# Substitutions in a minibinder against FliW

The target was the flagellar assembly protein FliW from Bacillus.

Target sequence: MMKLVTKYHGKIEIEQSEVIHFPKGIPAFEEEQEFILLQLTDEKIYYILQSVKTPDLGFVVTDPFLFFKDYDFQLDESTVKALDLKSPTDVKILTIVSVRDPFSNSTANLQAPIVINANKNRAKQVVLNVENYHTKHRLFNEIPVGSEG

Starting binder sequence: SDEEEEEALYNALIKLMAAFVAFIREVLETGRSARKEVTLPGVSEETVREFARDLERQLRYYLGDLGDITVTVSERDGSWVITMEFVPRRRQ

Folding the sequences together gives this model.
Amino acid sequence: MMKLVTKYHGKIEIEQSEVIHFPKGIPAFEEEQEFILLQLTDEKIYYILQSVKTPDLGFVVTDPFLFFKDYDFQLDESTVKALDLKSPTDVKILTIVSVRDPFSNSTANLQAPIVINANKNRAKQVVLNVENYHTKHRLFNEIPVGSEG
Amino acid sequence: SDEEEEEALYNALIKLMAAFVAFIREVLETGRSARKEVTLPGVSEETVREFARDLERQLRYYLGDLGDITVTVSERDGSWVITMEFVPRRRQ
Repeated sequence: MMKLVTKYHGKIEIEQSEVIHFPKGIPAFEEEQEFILLQLTDEKIYYILQSVKTPDLGFVVTDPFLFFKDYDFQLDESTVKALDLKSPTDVKILTIVSVRDPFSNSTANLQAPIVINANKNRAKQVVLNVENYHTKHRLFNEIPVGSEG
Repeated sequence: SDEEEEEALYNALIKLMAAFVAFIREVLETGRSARKEVTLPGVSEETVREFARDLERQLRYYLGDLGDITVTVSERDGSWVITMEFVPRRRQ
């Protein structure tokens, strides 16, 4: 058991086996190599990807396939090799959510998914070169204010 | 403090996002009446009522053609609570 201090979950105990290793860190946070997924609500839709080392550093993440049915990309060979991915069942995809006020303005970063080898707990944030994927895709539809049916 | 207020607001937005998605999924999957509550500790009444109005607009957008949406705000044990309800519309 490891003890962690976190901004939003306080002091917690985790198993060493729950730690997800980012060998190259995350872009702009290359020194942060160990994270854990913490559940935010009982609905299991949003999580915090929490730095083990840095209590104030965490990213709200979600499964993009819950929101974007056509989201699709191929992993390059360097990523497959770096994460030691052997089969499709190894792969878990998460995207970082920018939480906004109101919540209906919240967005997901589809340009740079986090790719996780779920069996080995190794991960990498991959920047995609796909024309239609940007850093801010709305999770919810825009609704004009004052537009009542 | 300002830090505590920001944390409460941030947590409230995440809770609302999660509850909203789960509620929509439940209604679309079952087609039946549904009810869900979200408790927002540390958030002012004014802010909770603003969140409830946004939630109601979003729920009516996604579910309004299927039935009636009610979003209410109440107080329980010192915290504000948003309740969302869906009732299927009777067919003609």

Every structure and effect described here came from computational prediction, not measurement.

## M17F+R25Y

Introducing M17F+R25Y into the binder sharply lowered its predicted affinity. Met17, in the binder's first helix, had nestled among target Tyr46, Val99, Phe103 and Phe140, while binder Arg25 only grazed target Leu66. The mutant could not be placed reliably. A rigid ring may have fitted less well than flexible methionine, though neither substitution was tested alone.

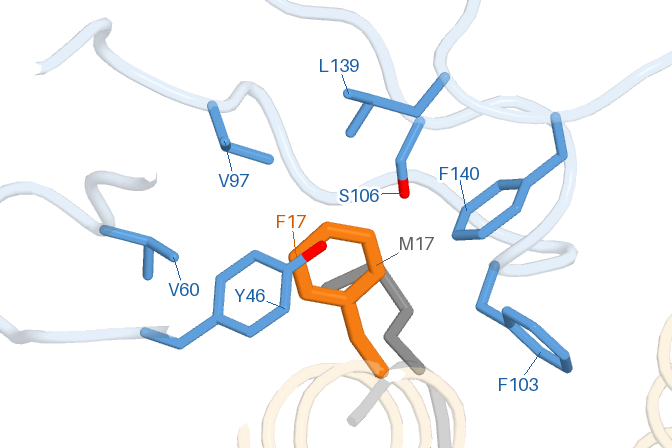
M17F near target Tyr46, Phe103 and Phe140, with the old side chain gray, the new one orange and target residues blue. The close-ups each come from a single predicted structure, whose polar contacts are dashed; the text counts only contacts that most of the models share.

## Y10W+L13Y

The Y10W+L13Y mutant was expected to bind far less tightly than the incumbent, the best design so far. In the first helix, Tyr10 had rested on target Tyr8, Val60 and Val99, and Leu13 on target Val99, Asp101, Pro102 and Phe103. No dependable pose emerged, perhaps because one or both larger side chains crowded the target.

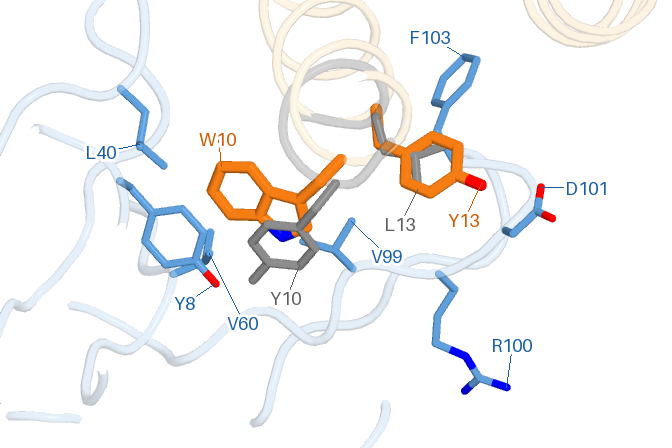
Y10W+L13Y near target Tyr8, Val60, Val99 and Phe103.

## F20Y

The predicted outcome of F20Y was a loss of binding. Both rings contacted target Phe103 and Phe140, so the added hydroxyl may have been unwelcome in these nonpolar surroundings. Elsewhere, binder Tyr61 lost its hydrogen bond to target Asn141, although binder Glu7 gained a salt bridge to target Lys7.

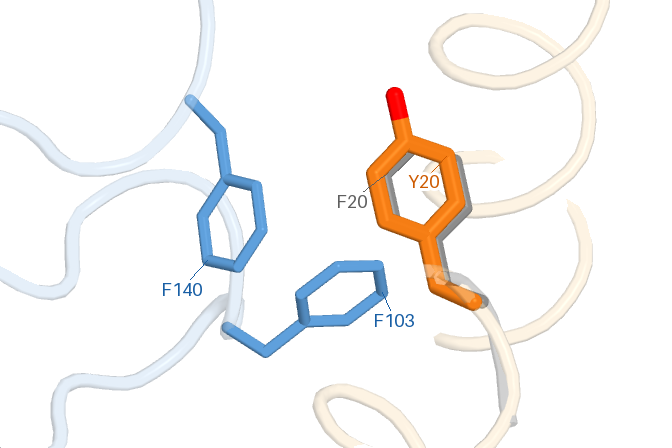
F20Y beside target Phe103 and Phe140.

## I14V

I14V was computed to be unfavorable for binding. Binder Ile14 had touched target Leu40, Val60 and Val99, and the shorter valine no longer reached Val60. The hydrogen bond from binder Tyr61 to target Asn141 also disappeared. Looser hydrophobic packing may have contributed to the loss.

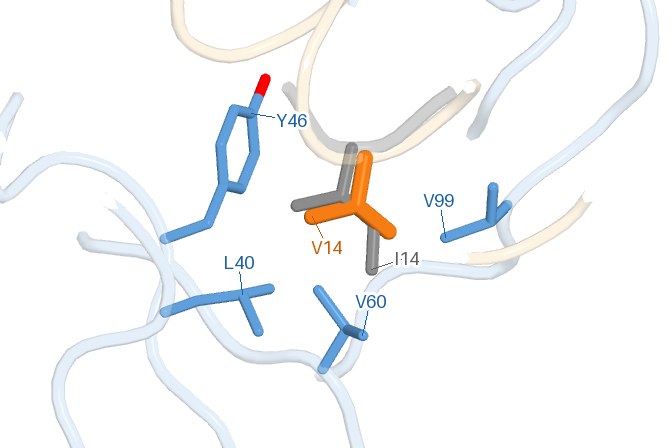
I14V among target Leu40, Val60 and Val99.

## L13F+Y61D

With L13F+Y61D, the predicted result was a large loss of binding. Binder Leu13 had fitted against the target's Val99–Phe103 stretch, while Tyr61, in the binder's second helix, had hydrogen-bonded to target Asn141 and touched target Ile143. Without a reliable pose, crowding at the first site could not be distinguished from lost contact at the second.

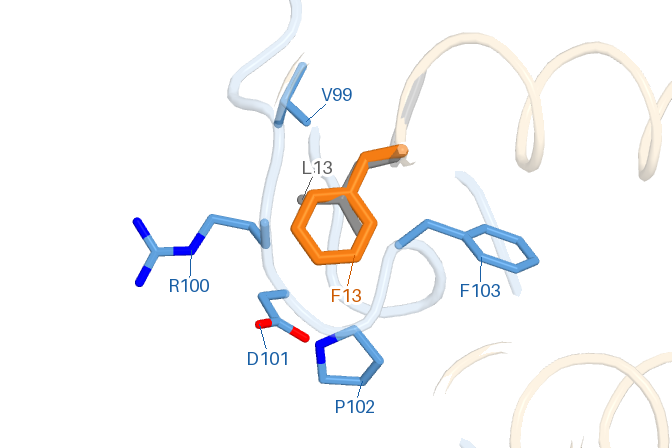
L13F laid onto the earlier design's pose, beside target Val99, Pro102 and Phe103.

## F20L+D54E

The modelled consequence of F20L+D54E was strengthened binding. Binder Leu20 preserved the contacts with target Phe103 and Phe140. In the second helix, Glu54 kept aspartate's contact with target Pro102 and hydrogen bond to target Ser104, and also packed against Phe103 and Ser104. Binder Gln58 gained a hydrogen bond to the backbone of target Asn141.

Glutamate's extra reach may have helped, but the two effects were not separated. Both substitutions were carried forward in the new incumbent.

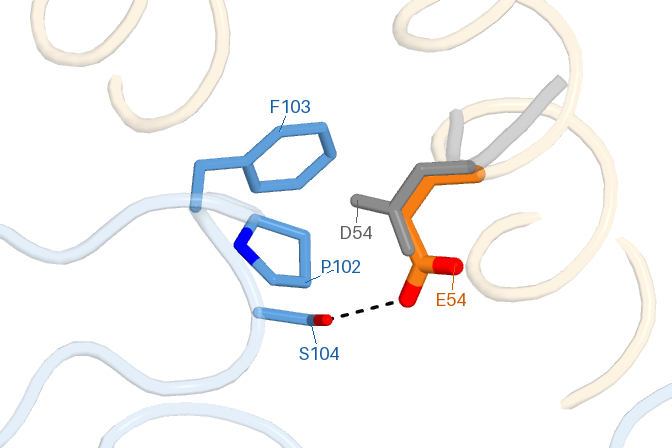
D54E beside target Pro102, Phe103 and Ser104.

## E7R+E54F

Introducing E7R+E54F greatly reduced predicted affinity and left the binder's position uncertain. Binder Glu7 had leaned on target Tyr8, and arginine reversed its charge. Phenylalanine at binder position 54 could not provide glutamate's side-chain hydrogen bond to target Ser104. Either change could have been responsible.

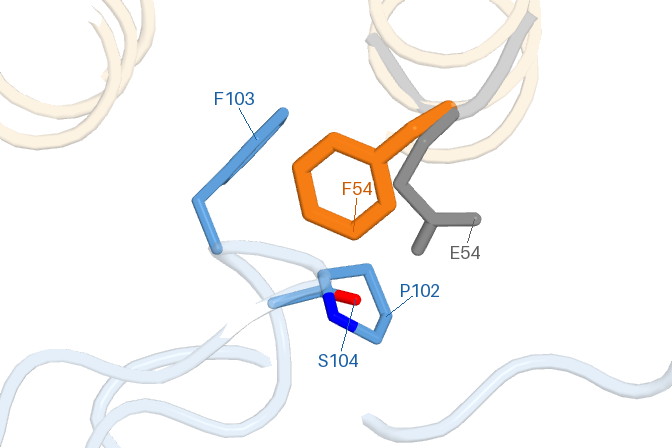
E54F laid onto the earlier design's pose, beside target Pro102, Phe103 and Ser104.

## L13F+A18L

The L13F+A18L mutant was expected to bind much more weakly than the incumbent. Binder Ala18 had sat against target Thr41, Glu43 and Tyr46, possibly leaving little room for leucine. No trustworthy complex was obtained, as with the earlier mutants bearing a ring at binder position 13, so the blame could not be assigned to A18L.

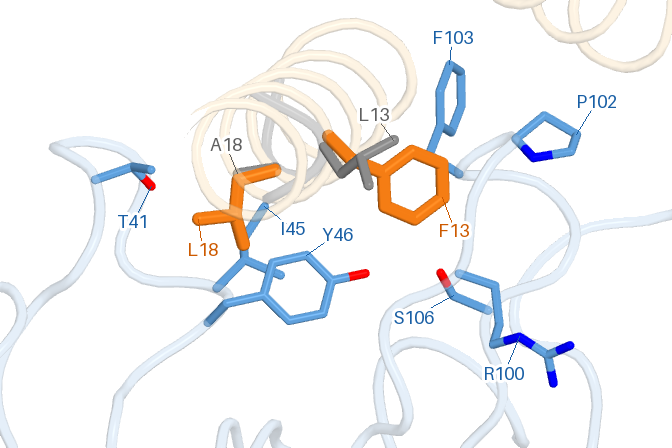
L13F+A18L laid onto the earlier design's pose, near target Thr41, Tyr46, Pro102 and Phe103.

## L16W+R60H

For L16W+R60H, the computed outcome was a severe loss of binding. Binder Leu16 had packed against target Phe103, whereas binder Arg60 scarcely reached target Glu148. Tryptophan's bulk beside Phe103 was a plausible cause, but there was no reliable pose in which to check it.

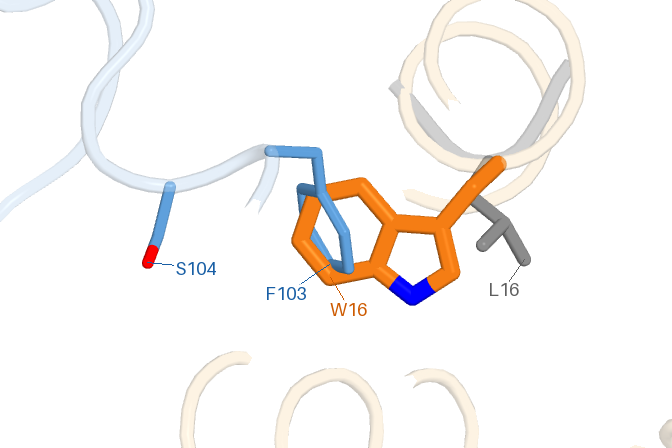
L16W laid onto the earlier design's pose, beside target Phe103 and Ser104.

## Y10V+F51R

Y10V+F51R was predicted to be roughly neutral for binding. Binder Val10 still touched target Tyr8 but gave up Val60 and Val99. In the second helix, Phe51 had only brushed target Asp101 and Phe103, whereas Arg51 formed a salt bridge with Asp101. That pairing may have offset the lost packing. The incumbent was retained.

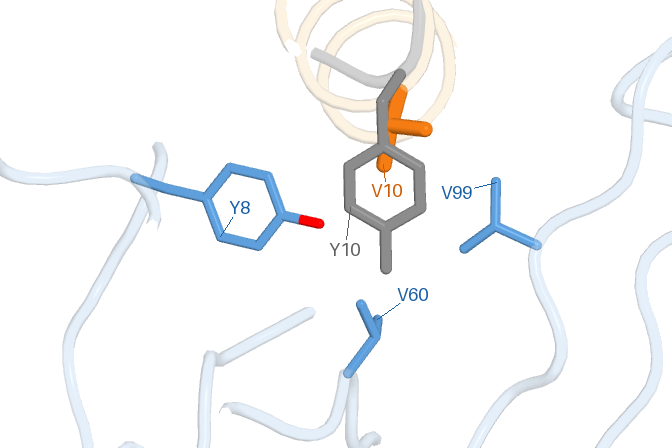
Y10V near target Tyr8, Val60 and Val99.

## R60K+Y62W

With R60K+Y62W, the modelled result was poorer binding. Binder Lys60 made no persistent contact, but arginine had made little. Binder Tyr62 had hydrogen-bonded to target Asn141, while tryptophan merely packed against target Asn141, Glu142 and Ile143. Binder Gln58 also lost its bond to the Asn141 backbone. Broader packing apparently did not make up for these polar interactions.

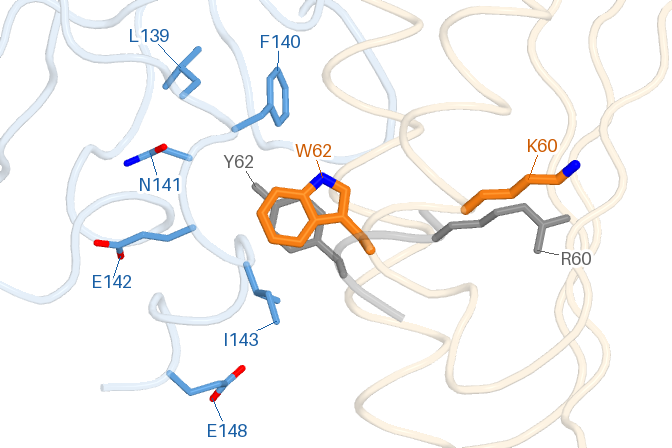
R60K+Y62W near target Asn141, Glu142, Ile143 and Glu148.

## Y10F

The predicted consequence of Y10F was tighter binding. Without the hydroxyl, the ring still contacted target Tyr8 and Val60, though it lost Val99 in this model. Binder Met17 also lost target Val99, but gained contact with target Ser106 and a backbone hydrogen bond to target Tyr46.

A wholly nonpolar ring may have suited this hydrophobic patch and let the helix settle differently. Y10F joined F20L+D54E in the incumbent.

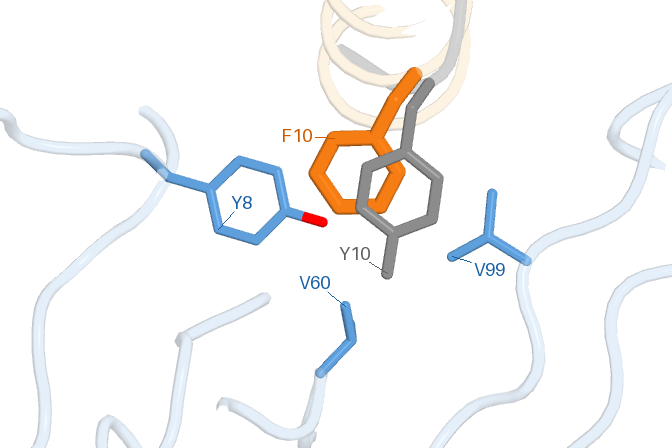
Y10F beside target Tyr8, Val60 and Val99.

## E54W

Introducing E54W caused a steep fall in predicted affinity, and no convincing pose remained. Binder Glu54 had lain along target Pro102, Phe103 and Ser104, hydrogen-bonding to the serine. This single substitution suggested that the site suited a slender hydrogen-bond acceptor better than a bulky ring, consistent with the earlier E54F mutant.

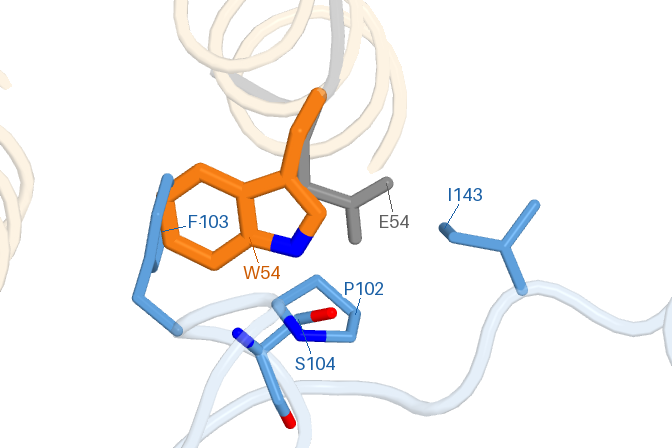
E54W laid onto the earlier design's pose, near target Pro102, Phe103 and Ser104.

## E50R+F51N

The E50R+F51N mutant was expected to bind more tightly than the incumbent. Binder Glu50 had made no lasting contact, but Arg50 formed a salt bridge with target Asp101 and touched target Pro102. Replacing the marginal Phe51, binder Asn51 hydrogen-bonded to Asp101 and the target's Phe103 backbone, and packed against Pro102 and Phe103.

The pair appeared to complement the loop's charge and polar groups, although their separate contributions were unknown. Both entered the incumbent.

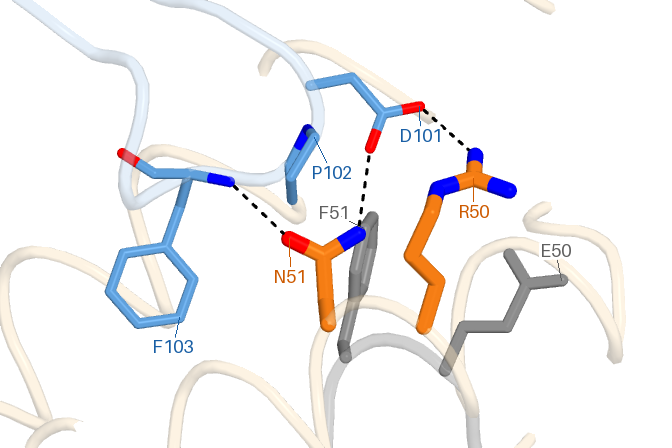
E50R+F51N beside target Asp101, Pro102 and Phe103.

## L20Y+N51W

The computed outcome of L20Y+N51W was a large loss of binding. Binder Tyr20 still touched target Phe103 and Phe140, but tyrosine there had already been unfavorable in place of phenylalanine. Binder Trp51 kept a hydrogen bond to target Asp101 while losing asparagine's packing on target Pro102 and Phe103 and its backbone bond. Both substitutions may have contributed.

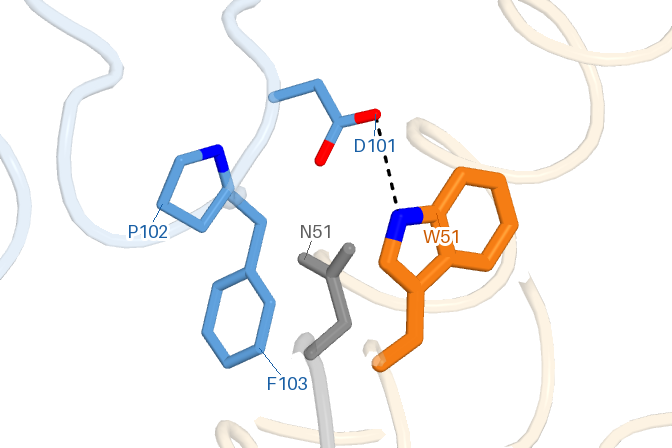
N51W beside target Asp101, Pro102 and Phe103.

## I14V+Y61K

I14V+Y61K was modelled as about neutral for binding. Binder Ile14 had by now touched only target Leu40, and valine contacted both Leu40 and Val99. Binder Lys61 exchanged tyrosine's packing on target Asn141 for hydrogen bonds to the backbone of target Phe140 and Asn141. Binder Tyr62 gained backbone bonds to the same loop, while binder Gln58 lost one.

Valine's earlier cost may have been offset, or may not have applied in this altered interface. The incumbent stayed unchanged.

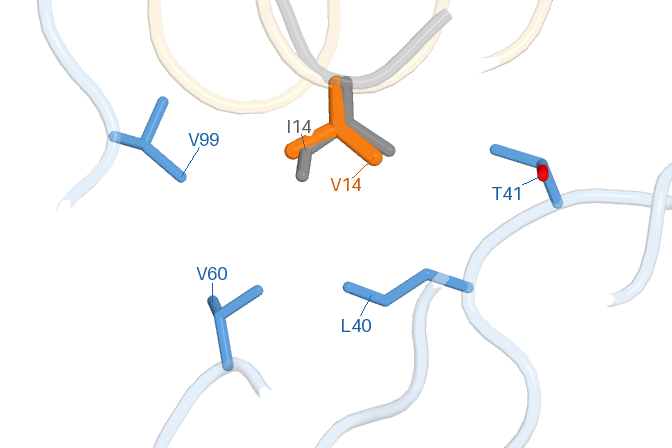
I14V near target Leu40, Val60 and Val99.

## The resulting design and what FliW favors

The best design carried Y10F+F20L+E50R+F51N+D54E. It had a confidently modelled interface and was predicted to bind far better than the starting binder.

Final binder sequence: SDEEEEEALFNALIKLMAALVAFIREVLETGRSARKEVTLPGVSEETVRRNARELERQLRYYLGDLGDITVTVSERDGSWVITMEFVPRRRQ

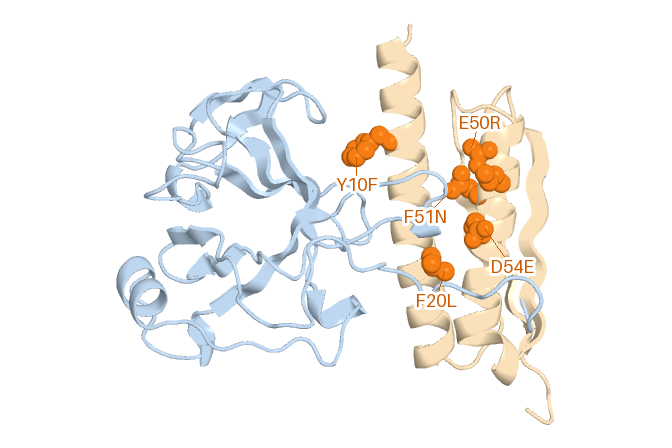
The final complex, with the target pale blue, the binder pale orange and side chains that differ from the start as orange spheres.

The predictions favored a nonpolar face on the binder's first helix. Phe10 covered target Tyr8, Leu40, Val60 and Val99 in the final model, with binder Ile14 also on Leu40. Binder Leu13, Leu16, Met17 and Leu20 gathered around target Phe103, the last two also reaching target Phe140, and small binder Ala18 lay against target Tyr46.

On the second helix, the predictions favored polar partners for the target's loops: Arg50 and Asn51 for target Asp101, Glu54 for target Ser104, and Gln58 and Tyr62 for target Asn141.

The clearest things to avoid were tyrosine at binder position 20 and a bulky ring at 54, while valine at 14 offered no predicted gain. Larger side chains at binder positions 13, 16, 17 and 18, and tryptophan at 10, 51 or 62, also accompanied predicted losses, but only in paired substitutions, so those warnings were less certain.